# Fitting a nanobody to a charged helical surface

How does a binder grip a surface where greasy and charged side chains lie together? Covering nonpolar carbon is favorable, but covering a charge costs it water that a new partner must replace. The site here, on a nucleoside 2-deoxyribosyltransferase from Gammaproteobacteria, is mostly helical and mixes hydrophobic residues with lysines, arginines and glutamates.

All structures and binding effects described here are computed, not measured.

Target sequence: MKRIYLAGPEVFLSDAVSIGDQKKKICEAYGFEGIFPLDNILELNEPSPQQNGLKIGRANEELIESCDIVIANMTPFRGASCDVGTAYEMGFGKALGKTVLAYSNNSDLFLKRNLDQLPNAKQVDEQTYVDGIGMTLENFGLIDNLMLDNAVSGPIELENVGVFYDQTDVYRNLRAFIRCLEQLKNDAKAA

Starting nanobody: EVQLVESGGGVVQPGGSLRLSCAASGSIDPDSIFAWYRQAPGKQRELVALITPGGNTDSADSVKGRFTISRVNAKDTVYLQMNSLRPEDTALYYCYMLRLGETSAEDYWGQGTLVTVSS

The predicted pose of the binder on its target:
């Protein structure tokens, strides 16, 4: 049974364990073993909080090494881009030769999300935008930073999830995640 | 509200065939995943075969080439065709459905249908 590391900002949700359990249940229904980072039983009793944080980081790297696949929730988190921890995990998995798939519950292109976050951004020619301090914005028609889009082995699966009852609902929608699992099944049939 | 009702279990000789049926009633989401699981006495429940919303199918290595899952969309009925049955296939077979909601996924289980392969 292939093992999937489940990367994403849902680890920061108040109900993170519940969301992790749902993702693992879906993985099992597809015939995979889902690995959610919070499942790792670690004793966080180091002399400092900094050392505890690094212990978690090393443990997560070991989990990725033990998996065959990384599926990343690239839904923008605390800004216009993917959670930076998730972005690191995508790059780490790619460098190890793992299959990296990704989804986002925000279907806007990276440029639009940056423009929405940067009220002083302006267009300086047909192809070029800059922020309020004159630094250029990426404009390649990609979903996120070009390094992240490049790390993904197939199409990034997209949903346009609105706010239902809670602004955190965007991190809980599973339809694009399920399409990542369909993509894995389709690729196996084609091989 | 979803209910899953299995049928088609019974006693069969080694080398025989059975066809299990699972009728799903209620509100069925097009993105539902269906599967068959089995549990032999003293063993853990194991996945036997699955069918995804995208039409992909897969089966456990122990039944590959012998068991085929299929779905009839108009009836929300899932079948398990079991050929070349062996004594080790003796188990309680469960229909399973994963129904996708907006912010959650819900699993549903049937009551099970017994398959006994013996001379």
């Amino acid at each position: 049974m292939k093992r999937i590391y489940l990367a994403g900002p849902e680890v920061f949700l108040s109900d993170a364990v519940s969301i992790g359990d749902q993702k693992k249940k879906i993985c099992e229904a597809y015939g995979f073993e889902g690995i959610f980072p919070l499942d790792n039983i670690l004793e966080l009793n180091e002399p400092s909080p900094q050392q505890n944080g690094l212990k978690i980081g090393r443990a997560n790297e070991e989990l990725i090494e033990s998996c065959d696949i990384v599926i990343a929730n690239m839904t923008p988190f605390r800004g216009a881009s993917c959670d930076v921890g998730t972005a690191y995990e995508m790059g780490f998995g790619k460098a190890l030769g793992k299959t990296v798939l990704a989804y986002s519950n925000n279907s806007d292109l990276f440029l639009k999300r940056n423009l929405d976050q940067l009220p002083n951004a302006k267009q300086v020619d047909e192809q070029t935008y800059v922020d309020g301090i004159g630094m250029t914005l990426e404009n390649f028609g990609l979903i996120d930073n070009l390094m992240l889009d490049n790390a993904v082995s197939g199409p990034i699966e997209l949903e346009n999830v609105g706010v239902f009852y809670d602004q955190t609902d965007v991190y809980r929608n599973l339809r694009a995640f399920i399409r990542c699992l369909e993509q894995l099944k389709n690729d196996a049939k084609a091989a | 509200e979803v209910q899953l009702v299995e049928s088609g279990g019974g006693v069969v000789q080694p080398g025989g065939s059975l066809r299990l049926s699972c009728a799903a009633s209620g509100s069925i989401d097009p993105d539902s995943i269906f599967a068959w699981y089995r549990q032999a006495p003293g063993k853990q429940r194991e996945l036997v075969a699955l069918i995804t919303p995208g039409g992909n199918t897969d089966s456990a290595d122990s039944v590959k080439g012998r068991f085929t899952i299929s779905r009839v969309n108009a009836k929300d009925t899932v079948y398990l065709q079991m050929n070349s049955l062996r004594p080790e296939d003796t188990a309680l077979y469960y229909c399973y459905m994963l129904r996708l909601g907006e912010t959650s996924a819900e699993d549903y289980w049937g009551q099970g249908t017994l398959v006994t392969v013996s001379s």

Residues are numbered sequentially along each chain, without an antibody numbering scheme. Substitutions are always in the binder, and each variant is built from and compared with the best design so far.

## 1. P53V and L100I

What happens with P53V in CDR2 and L100I in CDR3?

Result: The variant is more likely to bind, by the model, and both substitutions are kept. P53 only grazes target Y30 and E182, whereas V53 rests against target I178 and hydrogen-bonds to E182 through its backbone. Unlike proline, valine has a backbone NH to offer. I100 keeps leucine's contacts with target L174 and I178 and trades R175 for the hydrophobic I26.

Binder E102 shifts its backbone hydrogen bond from target N173 to L174, and binder D29 loses its salt bridge to target R175. Neither substitution can be credited alone.

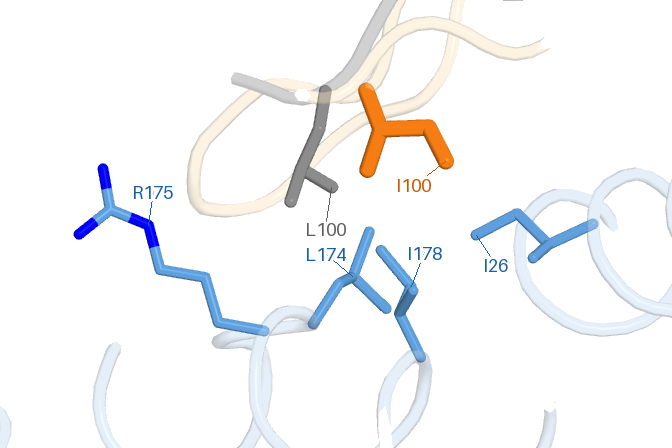
L100I beside target I26, L174, R175 and I178, with the old side chain gray, the new one orange and target residues blue. Here and below, any dashes link polar atoms that lie close in one sampled model; the text counts only contacts that most of the models share.

## 2. L98F and A105P

How does CDR3 respond to L98F together with A105P?

Result: The pair is predicted to be severely damaging and is discarded. Binder L98 lies against target K25 and I26, while A105 touches target I26 and makes a backbone hydrogen bond to Q22. The variant cannot be placed reliably on the target, so its contacts are unknown. Extra bulk or a constrained backbone could be responsible.

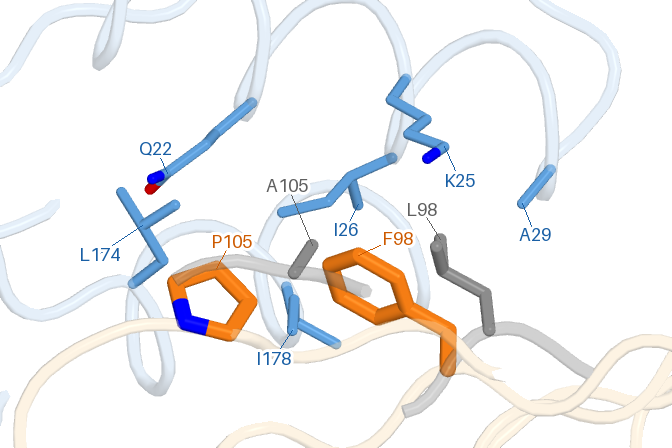
L98F and A105P with target Q22, K25, I26, A29, L174 and I178.

## 3. N56I

What follows when N56I puts a hydrophobic side chain in CDR2?

Result: This substitution is predicted to be advantageous and is carried forward. N56 hydrogen-bonds to target E182, N186 and K189 and touches K185. I56 gives up those bonds and lies against target K185 and N186. Exposed hydrogen bonds may be worth little because water supplies them too, while isoleucine can cover the carbon stem of a lysine.

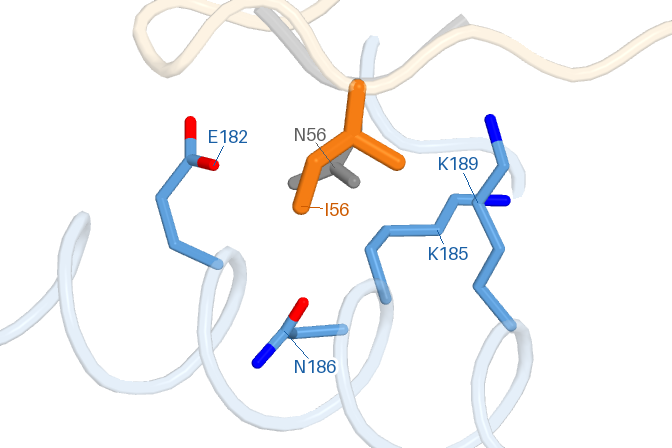
N56I near target E182, K185, N186 and K189.

## 4. L98F

What does L98F do by itself in CDR3?

Result: By the model, the variant is far less likely to bind, so leucine stays. L98 touches target K25, I26 and A29, but F98 keeps only the first two. Binder I33 also loses target A29, and E102 moves its backbone bond from target L174 back to N173. The ring probably fits this helix face poorly and displaces its neighbors. It could account for the outcome of variant 2 even without the proline.

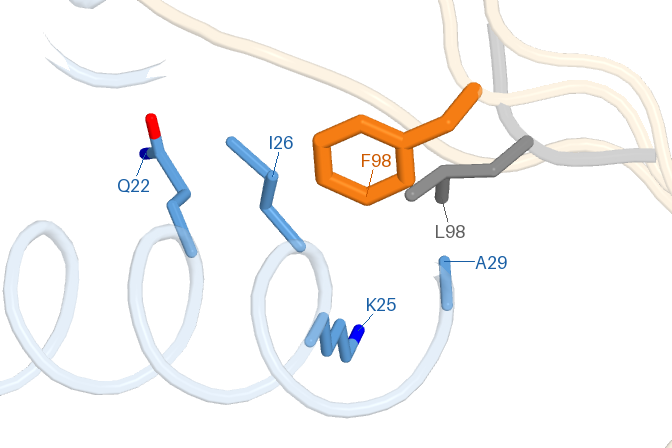
L98F against target Q22, K25, I26 and A29.

## 5. S104V

How does S104V, in CDR3, fare?

Result: It is predicted to be tolerated, without a gain, and is not adopted. S104 makes a backbone hydrogen bond to target Q22, whereas V104 merely brushes Q22 and L174. That bond appears dispensable, and valine finds little surface to cover.

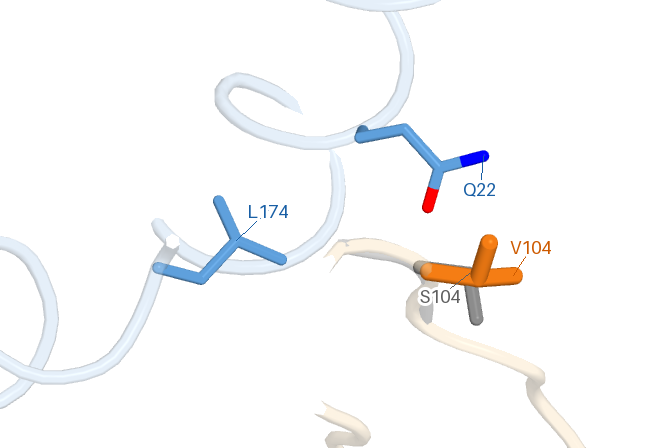
S104V near target Q22 and L174.

## 6. L50F and Y96F

What comes of L50F in CDR2 with Y96F at the base of CDR3?

Result: The model finds this variant less likely to bind, and it is set aside. F50 keeps leucine's contacts with target Y30 and K185 and adds A29, while position 96 remains marginal. Binder I33 and L98 both lose target A29, and L98 also loses K25, although binder Y37 gains a hydrogen bond to target E28. The larger side chain may crowd its neighbors, but Y96F could contribute too.

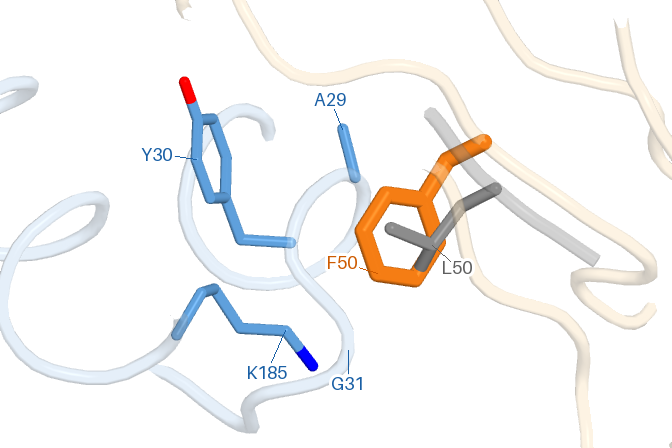
L50F among target A29, Y30, G31 and K185.

## 7. P30R, G54R, G101Y and E102D

What is the effect of P30R in CDR1, G54R in CDR2, and G101Y and E102D in CDR3?

Result: Together they are predicted to be advantageous, and all four enter the best design so far. R54 keeps glycine's backbone bond to target E182 and adds contact with E182 and R179, despite sharing R179's positive charge. The shorter D102 retains the backbone bond to target L174 and the salt bridge to R175 but drops a hydrogen bond to N173.

Position 30 makes no lasting contact before or after, and position 101 only skims target L174. The added surface at 54 is a plausible benefit, though it is not isolated.

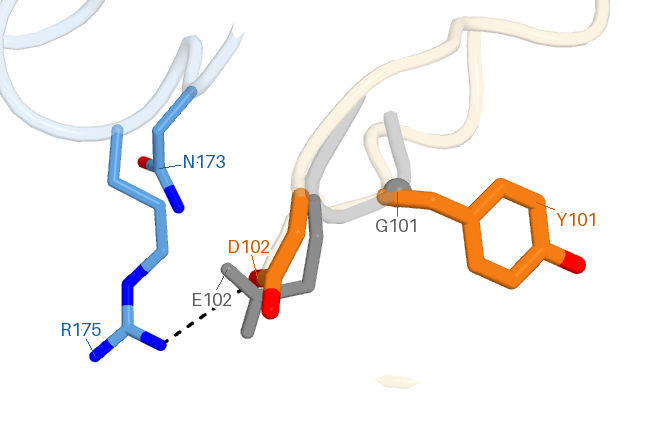
E102D and G101Y with target N173 and R175.

## 8. D107E

Does lengthening a CDR3 acid through D107E matter?

Result: The variant is about equally likely to bind, by the model, so D107 remains. Both acids lie against target K25, whose flexible side chain can presumably accommodate either length.

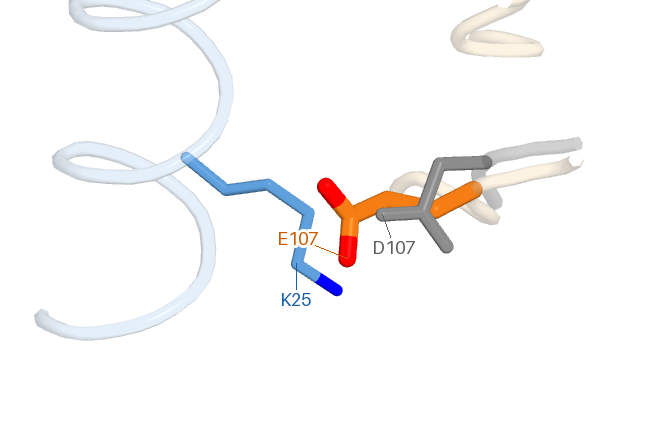
D107E beside target K25.

## 9. R99N and A105I

What do R99N and A105I do in CDR3?

Result: The pair is predicted to be tolerated but no better, and is not kept. Position 99 stays clear of the target. I105 touches target Q22, K25 and I26 but lacks alanine's backbone bonds to Q22 and K25. Binder L98 loses target A29, and I100 gives up target I26 while gaining L174 and a backbone bond to R175. Gains and losses seem to cancel.

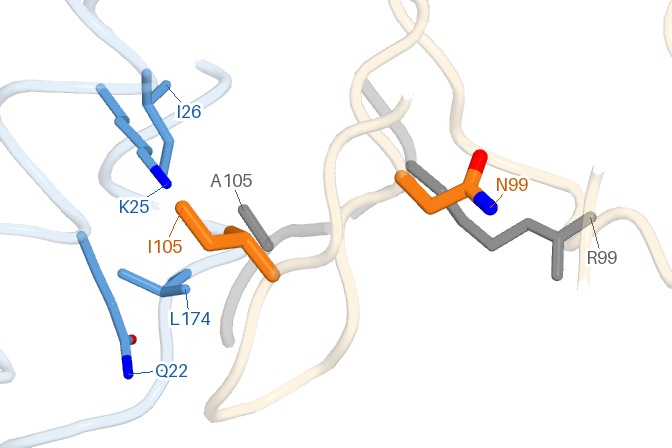
A105I and R99N with target Q22, K25, I26 and L174.

## 10. L50T and D107T

What if threonine enters both CDR2 and CDR3, through L50T and D107T?

Result: Binding becomes less likely, by the model, and both are rejected. T50 loses leucine's hold on target Y30 and K185 and only brushes A29. T107 scarcely reaches target K25 and lacks aspartate's complementary charge. Either loss could matter.

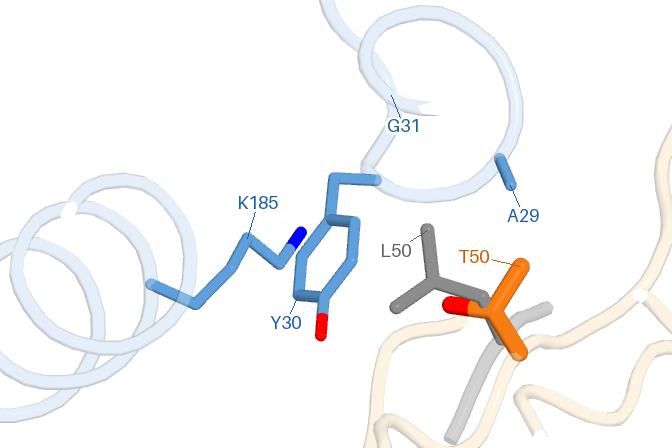
L50T near target A29, Y30, G31 and K185.

## 11. I56G

How does CDR2 take I56G?

Result: Removing the side chain is predicted to be damaging, so I56 stays. Isoleucine by now covers target K185, N186 and K189, whereas glycine only grazes K189. Binder R30 also comes near the similarly charged target R175. Together with variant 3, this suggests that nonpolar coverage is what position 56 contributes.

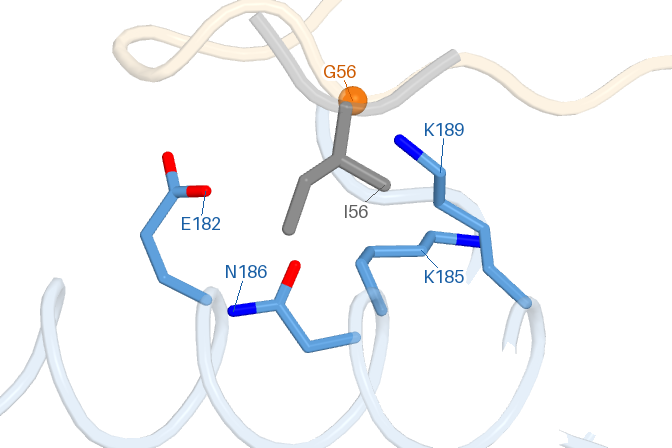
I56G with target E182, K185, N186 and K189.

## 12. D58A and Y101N

What results from D58A in CDR2 and Y101N in CDR3?

Result: The variant is less likely to bind, by the model, and is dropped. A58 cannot replace aspartate's salt bridge to target K185, and binder I100 loses target I26. N101, like tyrosine, hardly meets target L174. The missing charge pair is the likelier cause, though it is not tested alone.

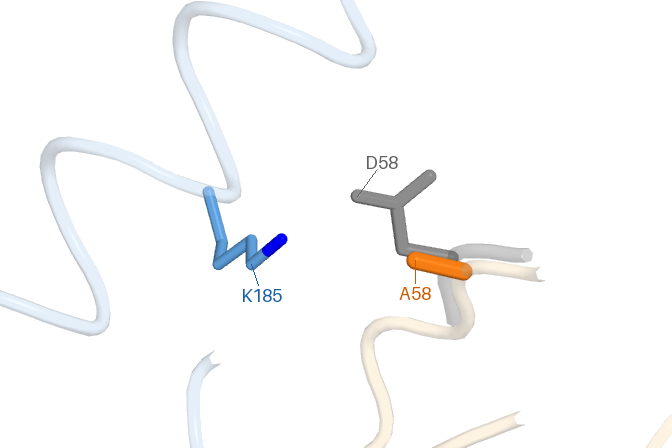
D58A beside target K185.

## 13. R54Y

What does R54Y change in CDR2?

Result: Tyrosine is predicted to be tolerated, with no clear advantage, so R54 is retained. Y54 preserves the contacts with target R179 and E182 and the backbone bond to E182. It also removes the positive charge near R179, which suggests that charge matters little at this position.

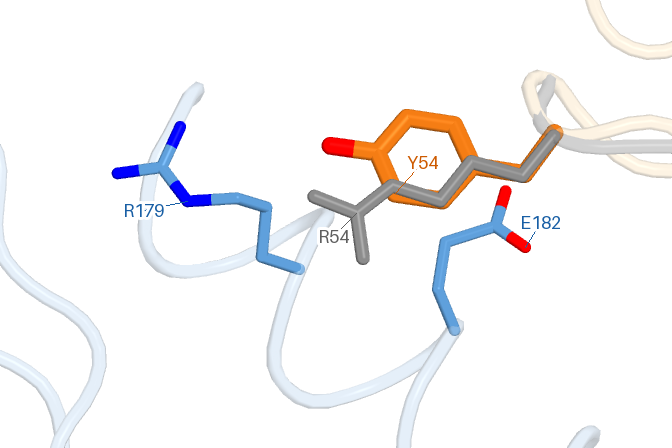
R54Y against target R179 and E182.

## 14. L50S, R54F, D102N and A105L

How do L50S and R54F in CDR2 combine with D102N and A105L in CDR3?

Result: The model makes binding much less likely, and none is kept. S50 loses target Y30 and K185. N102 holds its backbone bond to target L174 but, being neutral, forfeits the salt bridge to R175. L105 touches target Q22, K25 and I26 without alanine's backbone bonds, and binder L98 and I100 lose target A29 and I26, respectively. F54 preserves arginine's contacts.

Since similar substitutions at 54 and 105 appear in tolerated variants, suspicion falls mainly on 50 and 102.

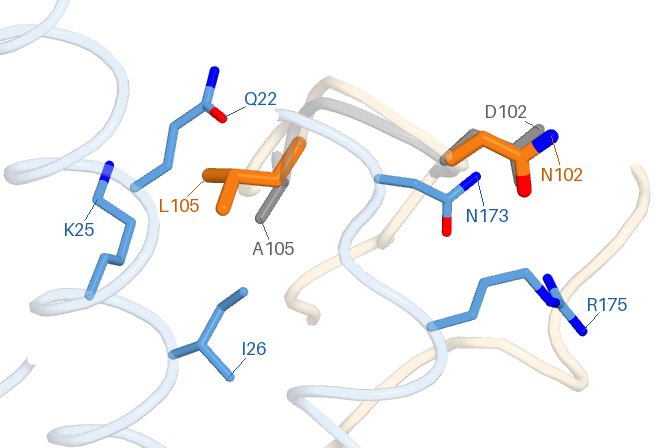
A105L and D102N with target Q22, K25, I26, N173 and R175.

## 15. I33F and S104N

What is the outcome of I33F in CDR1 with S104N in CDR3?

Result: These substitutions are predicted to be damaging and are left out. F33 touches target A29 and Y30 as isoleucine does, and position 104 stays peripheral. However, binder L50, L98 and I100 lose target Y30, A29 and I26, respectively. The ring may wedge the surrounding hydrophobic contacts apart.

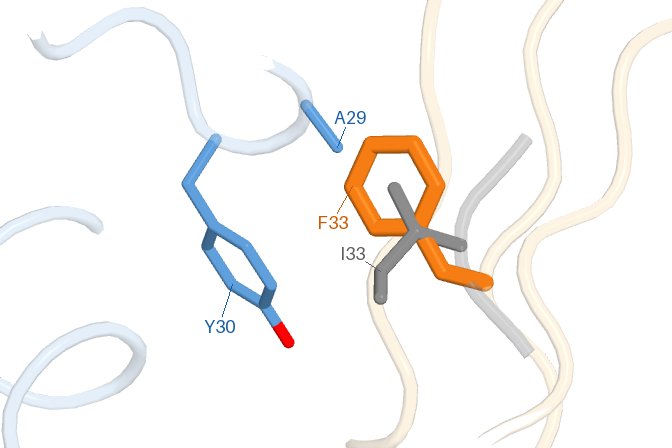
I33F against target A29 and Y30.

## 16. T52N and D58E

How does CDR2 respond to T52N and D58E?

Result: By the model, the variant is far less likely to bind, and it is discarded. Binder T52 touches target Y30 and K185 and hydrogen-bonds to E182, while D58 pairs with K185. No dependable arrangement emerges for the variant, so contacts cannot show which substitution is responsible. Keeping polarity and charge is apparently not enough.

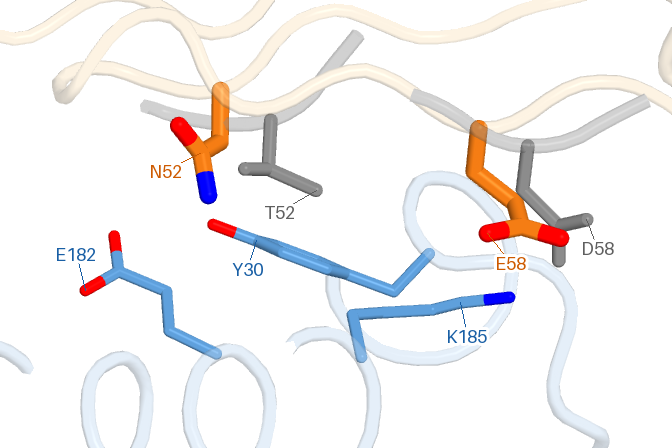
T52N and D58E with target Y30, E182 and K185.

## What this target wants

The best design overall is variant 7, carrying P30R, P53V, G54R, N56I, L100I, G101Y and E102D. It is predicted to be far more likely to bind than the starting nanobody, and its interface is modelled with confidence.

Final nanobody: EVQLVESGGGVVQPGGSLRLSCAASGSIDRDSIFAWYRQAPGKQRELVALITVRGITDSADSVKGRFTISRVNAKDTVYLQMNSLRPEDTALYYCYMLRIYDTSAEDYWGQGTLVTVSS

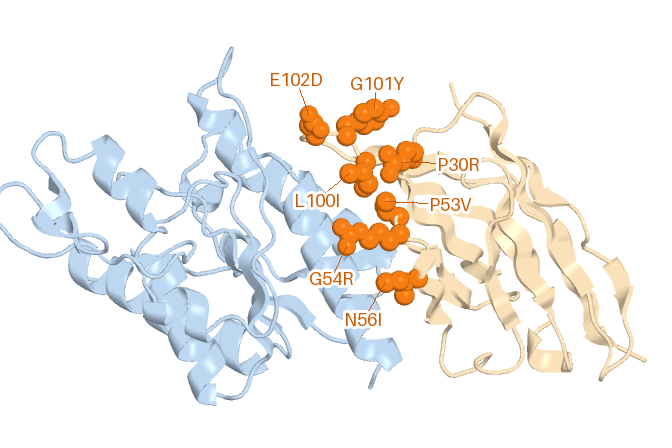
The final complex, with the target pale blue, the binder pale orange and side chains that differ from the start shown as orange spheres.

The predictions favor medium-sized aliphatic side chains at binder 33, 50, 98 and 100, covering target I26, A29, Y30 and I178. They also favor isoleucine at binder 56, across target K185, N186 and K189.

Around these, the favored design uses binder T52 and the backbones of V53 and R54 to hydrogen-bond to target E182. Binder D58 and D102 pair with target K185 and R175, and D102 also bonds to the backbone of target L174. There is more freedom at binder 54 (arginine or tyrosine), 104 (serine or valine) and 107 (either acid).

The clearest thing to avoid is phenylalanine at binder 98. Evidence from combined substitutions also argues against rings at 33 and 50, small polar residues at 50, removing the acids at 58, 102 or 107, and pairing T52N with D58E.